An arginine on a β-strand, flanked by a histidine and a patch of hydrophobic side chains, marks this site on a YcaO domain-containing protein from Amycolatopsis. The binder is a helical miniprotein of 94 residues. All structures and outcomes here come from computer models of the interface, not from measurements.

Target sequence: MYMTTVALAATEGAPQRRLDSNLVVDLLWALAAPELGIQHLRVVTGPGRIRLVVFSVAADARSGALAGKSLCENAIRSAPQLRGWYVEPGAADRPVARSD

Starting binder, the first baseline: PSEAEKAQIREMIEMFKEAVEDHLEAIDKGEMNERSLKYAVLTVYFYALFLPPKFARKLAPLYARLLREARKGEDPKRTLEEIKKLLEELYKEV

Here is the predicted structure of the unmutated complex.
């Protein structure tokens, strides 16, 4: 089990609005392929910003970090609500492994 | 545990406390329903998995109470406040 954070930001040319967190959660779960191993999402929204905490089952730390990033990149490509958003660089680079 | 491991445990407790505070704020705004209760239960469950087992054991009775409240549609505010206070105590024990 891995925990990682992912941050999304609206580009300078896009509306800097606060999205409804329940909307974002629903959108992300609709796009969560089972192979990503995503077990739980915590979503925090602010003006032009979205922070996610992603809990996933993965084979290793890198795969755990990629699960959240891949989900967000797919959502940006697929969802009109996220047009003009991007994944902030470095946001998914430090997954935390479950304590034993 | 090393100083690096202690720092990671403290950071995890801070993130967990922030998540609990977010749920308490939602309750104060009247944003508590069956979905939000389920979300709170899952959030507490998943964050507890990233704490040392001795800390997770101290949280277990409060998690069980939170789960019962969510299943019955009862107000979880007091239980979430107790979880927050316990996390503050655990932070000092690291």
């Amino acid at each position: 089990m891995y925990m990682t954070t992912v941050a999304l930001a609206a580009t300078e040319g896009a509306p800097q609005r606060r999205l409804d967190s329940n909307l974002v959660v629903d959108l992300l779960w609709a796009l969560a392929a089972p192979e990503l191993g995503i077990q739980h999402l915590r979503v925090v929204t602010g003006p032009g910003r979205i922070r996610l905490v992603v809990f996933s089952v993965a084979a290793d730390a890198r795969s755990g970090a990629l699960a959240g990033k891949s989900l967000c990149e797919n959502a940006i490509r697929s969802a009109p609500q996220l047009r003009g958003w991007y994944v902030e660089p470095g946001a998914a680079d430090r997954p935390v492994a479950r304590s034993d | 545990p090393s100083e690096a491991e202690k720092a990671q445990i403290r950071e995890m407790i801070e993130m967990f406390k922030e998540a609990v505070e977010d749920h308490l704020e939602a309750i104060d705004k009247g944003e508590m329903n069956e979905r939000s209760l389920k979300y709170a239960v899952l959030t507490v469950y998943f964050y507890a998995l990233f704490l040392p087992p001795k800390f997770a054991r101290k949280l277990a009775p409060l998690y069980a109470r939170l789960l019962r409240e969510a299943r019955k549609g009862e107000d979880p505010k007091r239980t979430l406040e107790e979880i927050k206070k316990l996390l503050e105590e655990l932070y000092k024990e690291v």

## Variant 1: E18S, F50Y

On the binder's first helix, Glu18 grazes target Arg42. On the second, Phe50 nestles among target Met1, Tyr2, Met3, Phe55, Val96, Ala97 and Arg98. The variant ranks far worse and is dropped. Tyr50 gains hydrogen bonds to the target backbone, which may not repay burying its hydroxyl, though losing Glu18's charge could also matter.

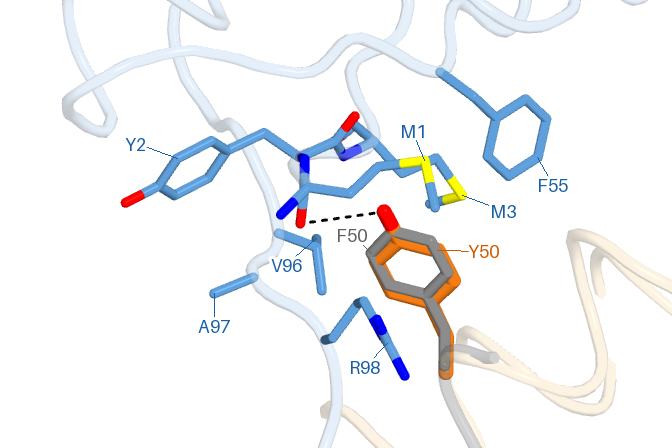
F50Y (old side chain gray, new orange) among target residues in blue, including Met1, Met3 and Phe55. Dashes in these pictures mark polar contacts in a single prediction; the text follows the consensus of the predictions, so the two can differ.

## Variant 2: Y39Q

Binder Tyr39, on the second helix, only brushes target His40. Predicted affinity is about the same with glutamine, so tyrosine stays. Gln39 lightly touches target His40 and Leu41, suggesting the ring contributes little here.

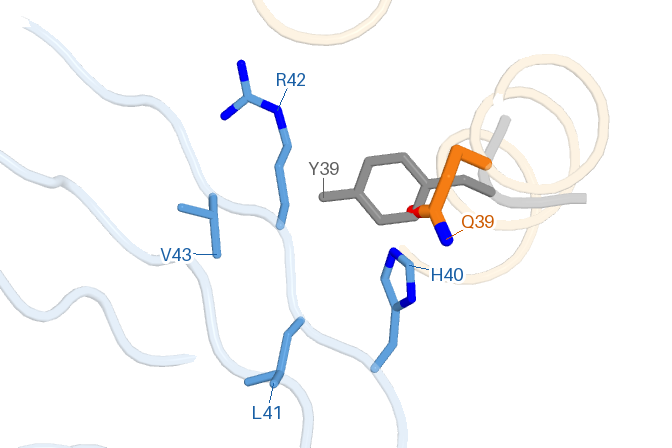
Y39Q beside target His40, Leu41 and Arg42.

## Variant 3: A19S, R35E

Binder Ala19, on the first helix, rests against target Arg42, while Arg35, on the second, forms a salt bridge with target Asp26. Computed binding goes down, and both changes are discarded. Ser19 keeps its contact, but Glu35 disengages. Reversing the charge facing Asp26 is a plausible cause, though serine may contribute.

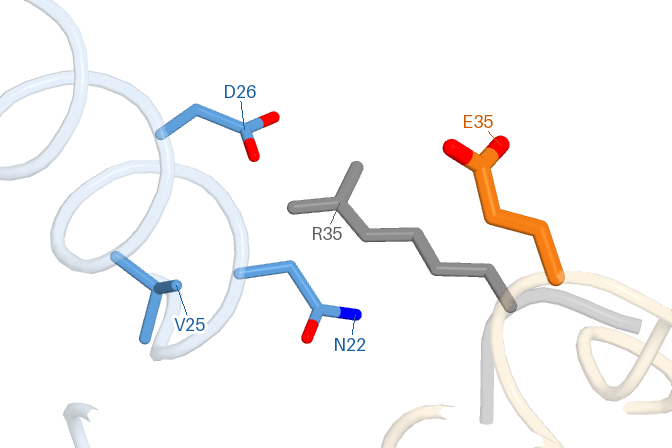
R35E near target Asn22, Val25 and Asp26.

## Variant 4: P53K

Binder Pro53, on the third helix, lies against the target's last residue, Asp100. The lysine variant is a better predicted binder and becomes the baseline. Lys53 only skims Asp100. Charge attraction could help, but the contacts do not explain the gain.

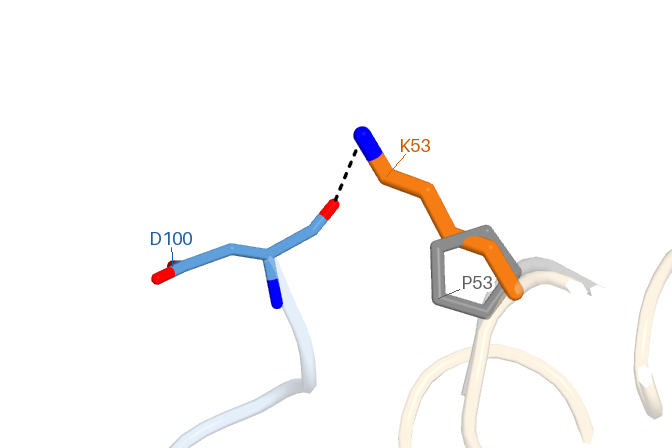
P53K beside target Asp100.

## Variant 5: L42T, F50E

Binder Leu42, on the second helix, leans on target His40, and Phe50 fills the pocket around target Met3 and Phe55. This pair ranks far worse and is set aside. The model cannot place the binder reliably. A carboxylate in a largely hydrophobic pocket is the likelier culprit, but the changes are not separated.

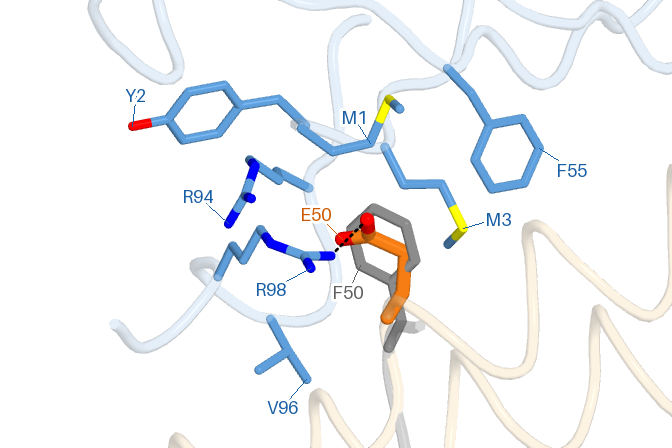
F50E with target Met1, Met3, Phe55 and Val96.

## Variant 6: M15Q, L51P

Binder Met15, on the first helix, contacts target Met3 and Val53. The backbone of Leu51, in a binder loop, hydrogen-bonds to target Ser99. Predicted affinity is much lower, and the baseline stands. The binder's position becomes uncertain; glutamine may weaken hydrophobic packing, or proline may distort the loop following Phe50.

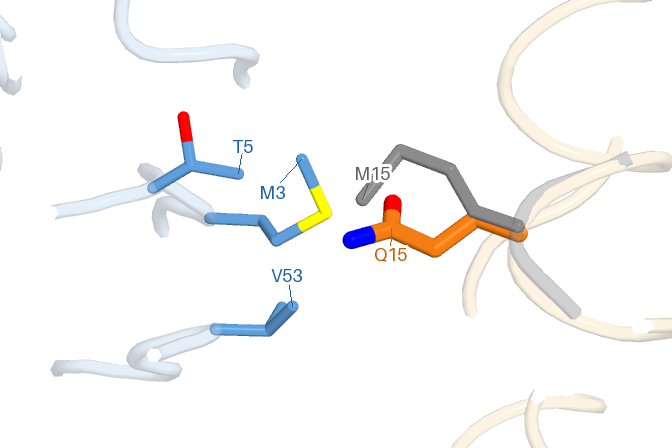
M15Q, laid onto the earlier design's pose, with target Met3, Thr5 and Val53.

## Variant 7: K92E

Binder Lys92, on the fourth helix, has no lasting contact with the target. Computed binding is essentially unchanged, and lysine is retained. Glu92 also sits clear of the interface, which probably explains the tolerance.

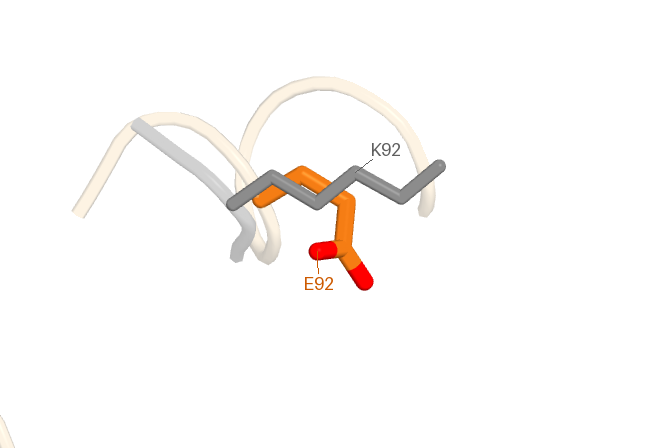
K92E, with no target residue close enough to be drawn.

## Variant 8: F46V, Y47M

On the binder's second helix, Phe46 meets target Met1, Gln39, His40 and Phe55, and Tyr47 also meets Phe55. The variant is predicted to bind far more weakly and goes no further. No dependable binding geometry emerges. Removing both rings probably strips too much surface from the center of the interface.

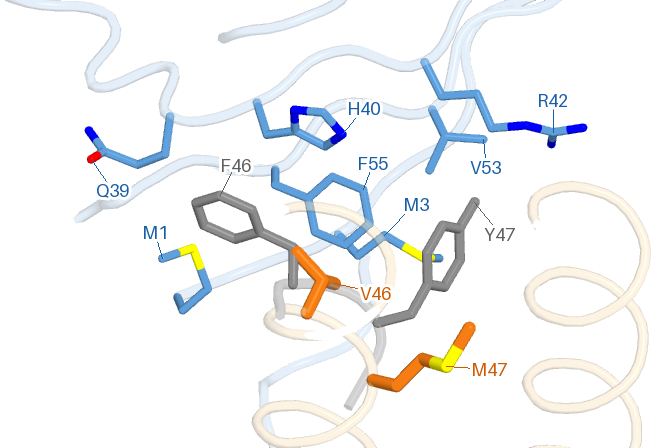
F46V and Y47M, laid onto the earlier design's pose, with target Met1, His40 and Phe55.

## Variant 9: E18Q, D22S

On the binder's first helix, Glu18 grazes target Arg42 and Arg51, while Asp22 forms a salt bridge with Arg42. The result is a much poorer predicted binder, so both acids stay. Gln18 and Ser22 make only glancing contact with Arg42, and the salt bridge disappears. These arginines appear to favor negative partners.

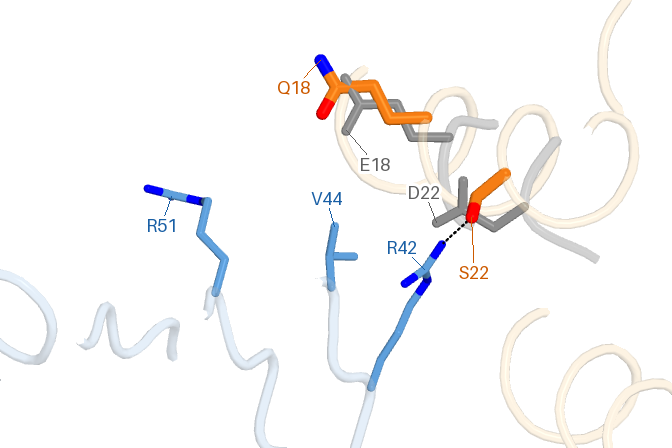
E18Q and D22S near target Arg42, Val44 and Arg51.

## Variant 10: Q8I, T43M

Binder Gln8, on the first helix, just reaches target Val96, and Thr43, on the second, brushes target His40. The variant ranks worse and is not kept. Ile8 sits more snugly against Val96, while Met43 remains marginal. The contacts leave the decline unexplained, though methionine may suit the polar surroundings of His40 poorly.

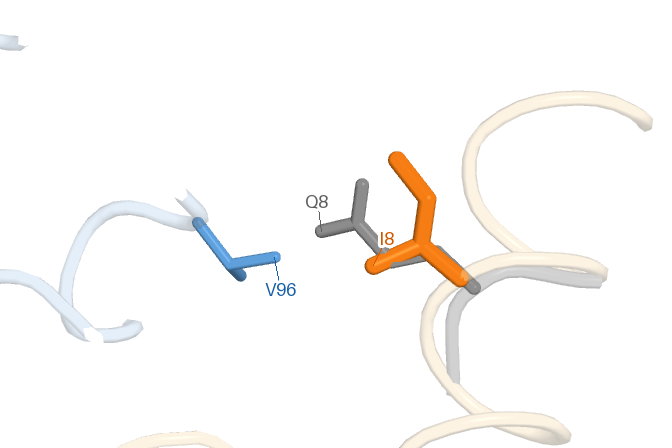
Q8I beside target Val96.

## Variant 11: T43D, Y47F

Binder Thr43 lightly touches target His40, and Tyr47, a helical turn along, rests on target Phe55. Computed binding goes up, and both changes join Lys53 in the baseline. Asp43 hydrogen-bonds to target His40 and forms a salt bridge with target Arg42. Phe47 contacts target Met3, Arg42, Val53 and Phe55. Charge pairing and a ring without a hydroxyl could both help, even as binder Leu49 and Leu51 lose backbone hydrogen bonds to target Ser99.

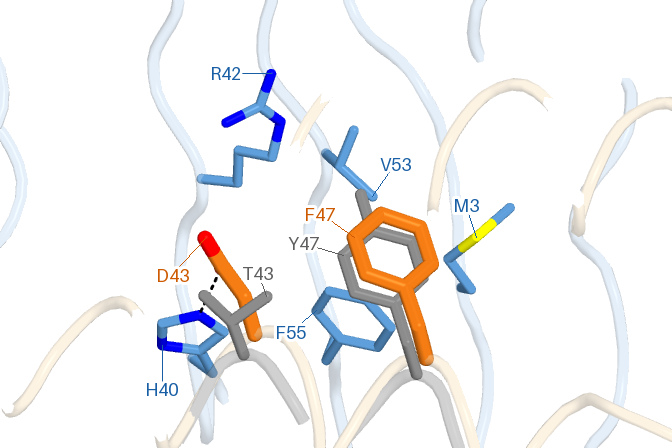
T43D and Y47F with target Met3, His40, Arg42, Val53 and Phe55.

## Variant 12: F50W

Binder Phe50 occupies the pocket between the target's first residues, Phe55 and the loop around Val96. With tryptophan, predicted affinity is far lower, so phenylalanine remains. Trp50 keeps the same pocket neighbors and hydrogen-bonds to Val96's backbone, but binder Leu49 loses target Met1. Together with the tyrosine and glutamate variants, this suggests a pocket intolerant of extra bulk or polarity.

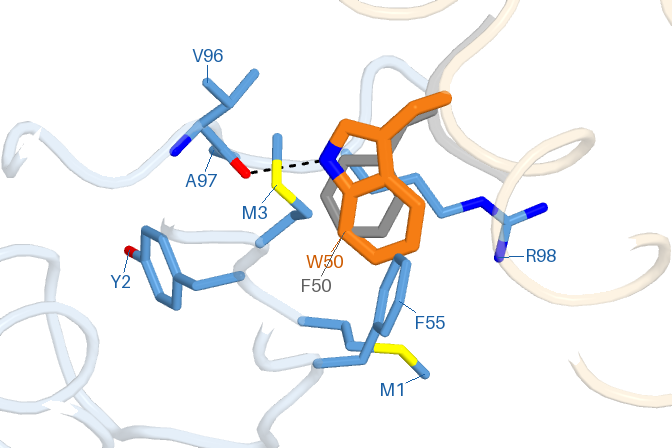
F50W among target Met1, Met3, Phe55, Val96 and Arg98.

## Variant 13: A19K

Binder Ala19 sets its small methyl group against target Arg42. The lysine variant ranks far worse and is dropped. Lys19 hydrogen-bonds to the backbone of target Val43, but binder Asp22 loses its salt bridge with Arg42. A long, positive side chain probably crowds and repels the arginine.

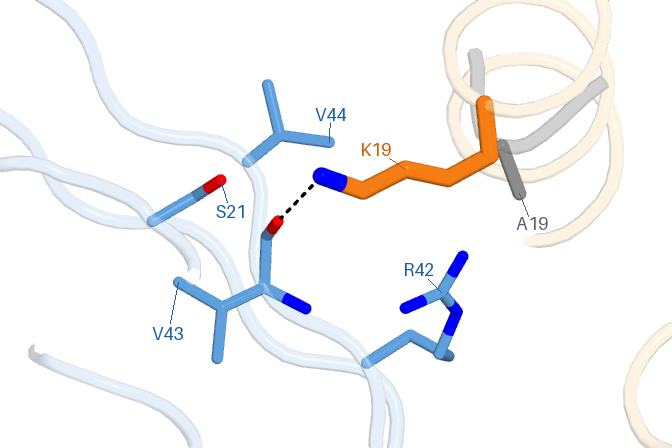
A19K, with the old binder laid onto the new pose, near target Arg42, Val43 and Val44.

## Variant 14: D22E, L42Y

Binder Asp22 pairs with target Arg42, and binder Leu42 lies against target His40. The variant is predicted to bind more weakly, and the baseline holds. Glu22 keeps the salt bridge and Tyr42 keeps the histidine contact, so the contacts offer no clear cause. Either larger side chain might fit less comfortably.

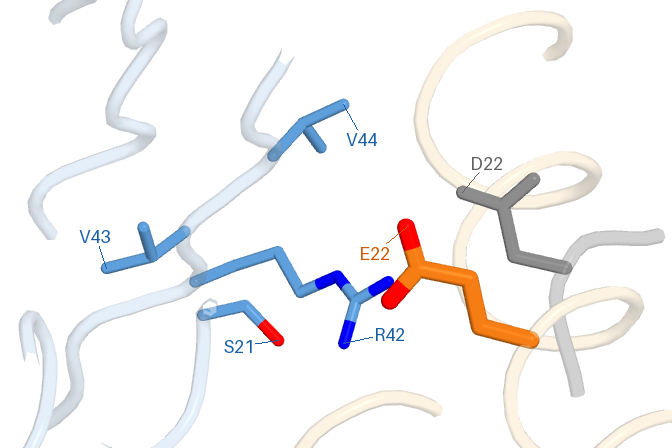
D22E near target Ser21, Arg42 and Val44.

## Variant 15: K53P

Binder Lys53 lies against target Asp100 in the current baseline. Restoring proline leaves the ranking about level, and lysine stays. Pro53 makes no consistent target contact. Lysine's earlier advantage therefore seems modest or dependent on the rest of the interface.

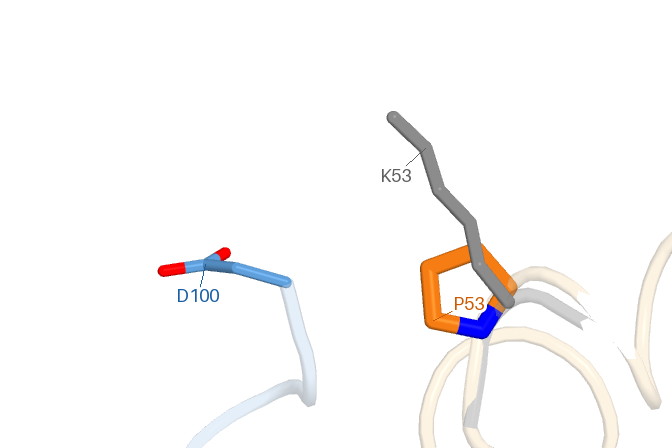
K53P beside target Asp100.

## Variant 16: A19Q, F47W

Binder Ala19 touches target Arg42, and Phe47 spans target Met3, Arg42, Val53 and Phe55. Computed binding goes down, and neither change is adopted. Gln19 still touches Arg42, but Trp47 does not. Salt bridges from binder Asp22 to Arg42 and from Glu18 to target Arg51 vanish. Added bulk at either position may disturb this charged cluster.

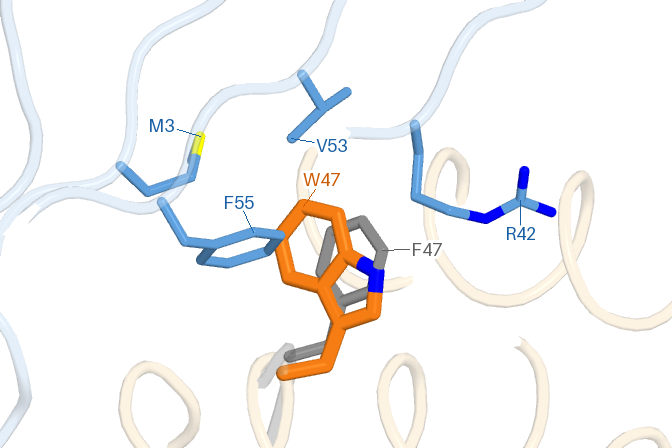
F47W with target Met3, Arg42, Val53 and Phe55.

## Variant 17: L42K, F47Y

Binder Leu42 contacts target His40, while Phe47 covers target Met3, Arg42, Val53 and Phe55. Predicted affinity is about the same, so the baseline is kept. Lys42 still lies along His40. Tyr47 retains Arg42 and Phe55 but loses Met3 and Val53, the latter now reached by binder Met15. Unless the changes offset each other, this hints that Asp43 supplied more of variant 11's gain than Phe47.

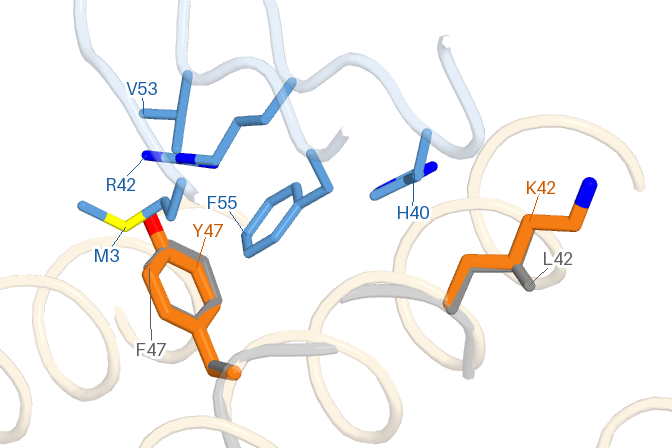
L42K and F47Y with target Met3, His40, Arg42, Val53 and Phe55.

## The final design

The best design is variant 11, carrying T43D, Y47F and P53K. It ranks far better than the start, and its interface is modelled with confidence.

Final binder: PSEAEKAQIREMIEMFKEAVEDHLEAIDKGEMNERSLKYAVLDVYFFALFLPKKFARKLAPLYARLLREARKGEDPKRTLEEIKKLLEELYKEV

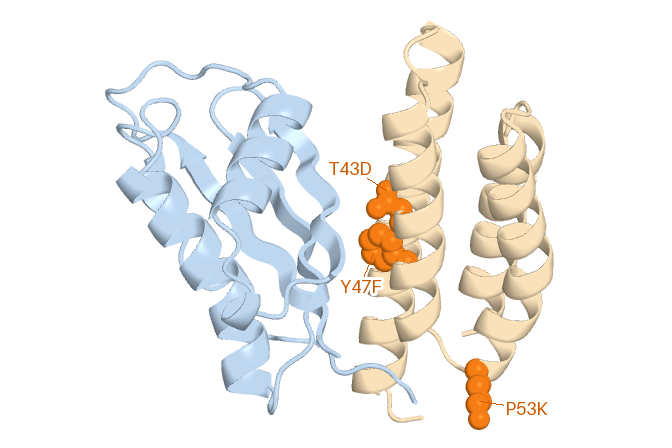
The final complex, with the target pale blue, the binder pale orange and side chains that differ from the start as orange spheres.

## What this target wants

The predictions favor an aromatic core on the binder's second helix. Phenylalanine at 50 suits the pocket around target Met3, Phe55 and Val96, while Phe46 and either phenylalanine or tyrosine at 47 cover the adjoining strands. Binder Met12 and Met15 extend this hydrophobic surface.

Beside the core, they favor complementary charges: binder Asp22 and Asp43 for target Arg42, Glu18 for target Arg51, and Arg35 for target Asp26. Most of this evidence comes from paired changes, so individual contributions are uncertain. Binder position 19 does best as alanine, leaving room for Arg42. Positions 39, 53 and 92 look more forgiving, and 42 appears to accept leucine or lysine.

The models argue against a larger or more polar residue at 50, removing the rings at 46 and 47 together, a long or positive side chain at 19, and neutralizing the acids facing the arginines. New hydrogen bonds alone do not ensure higher predicted affinity when the surrounding packing or salt bridges suffer.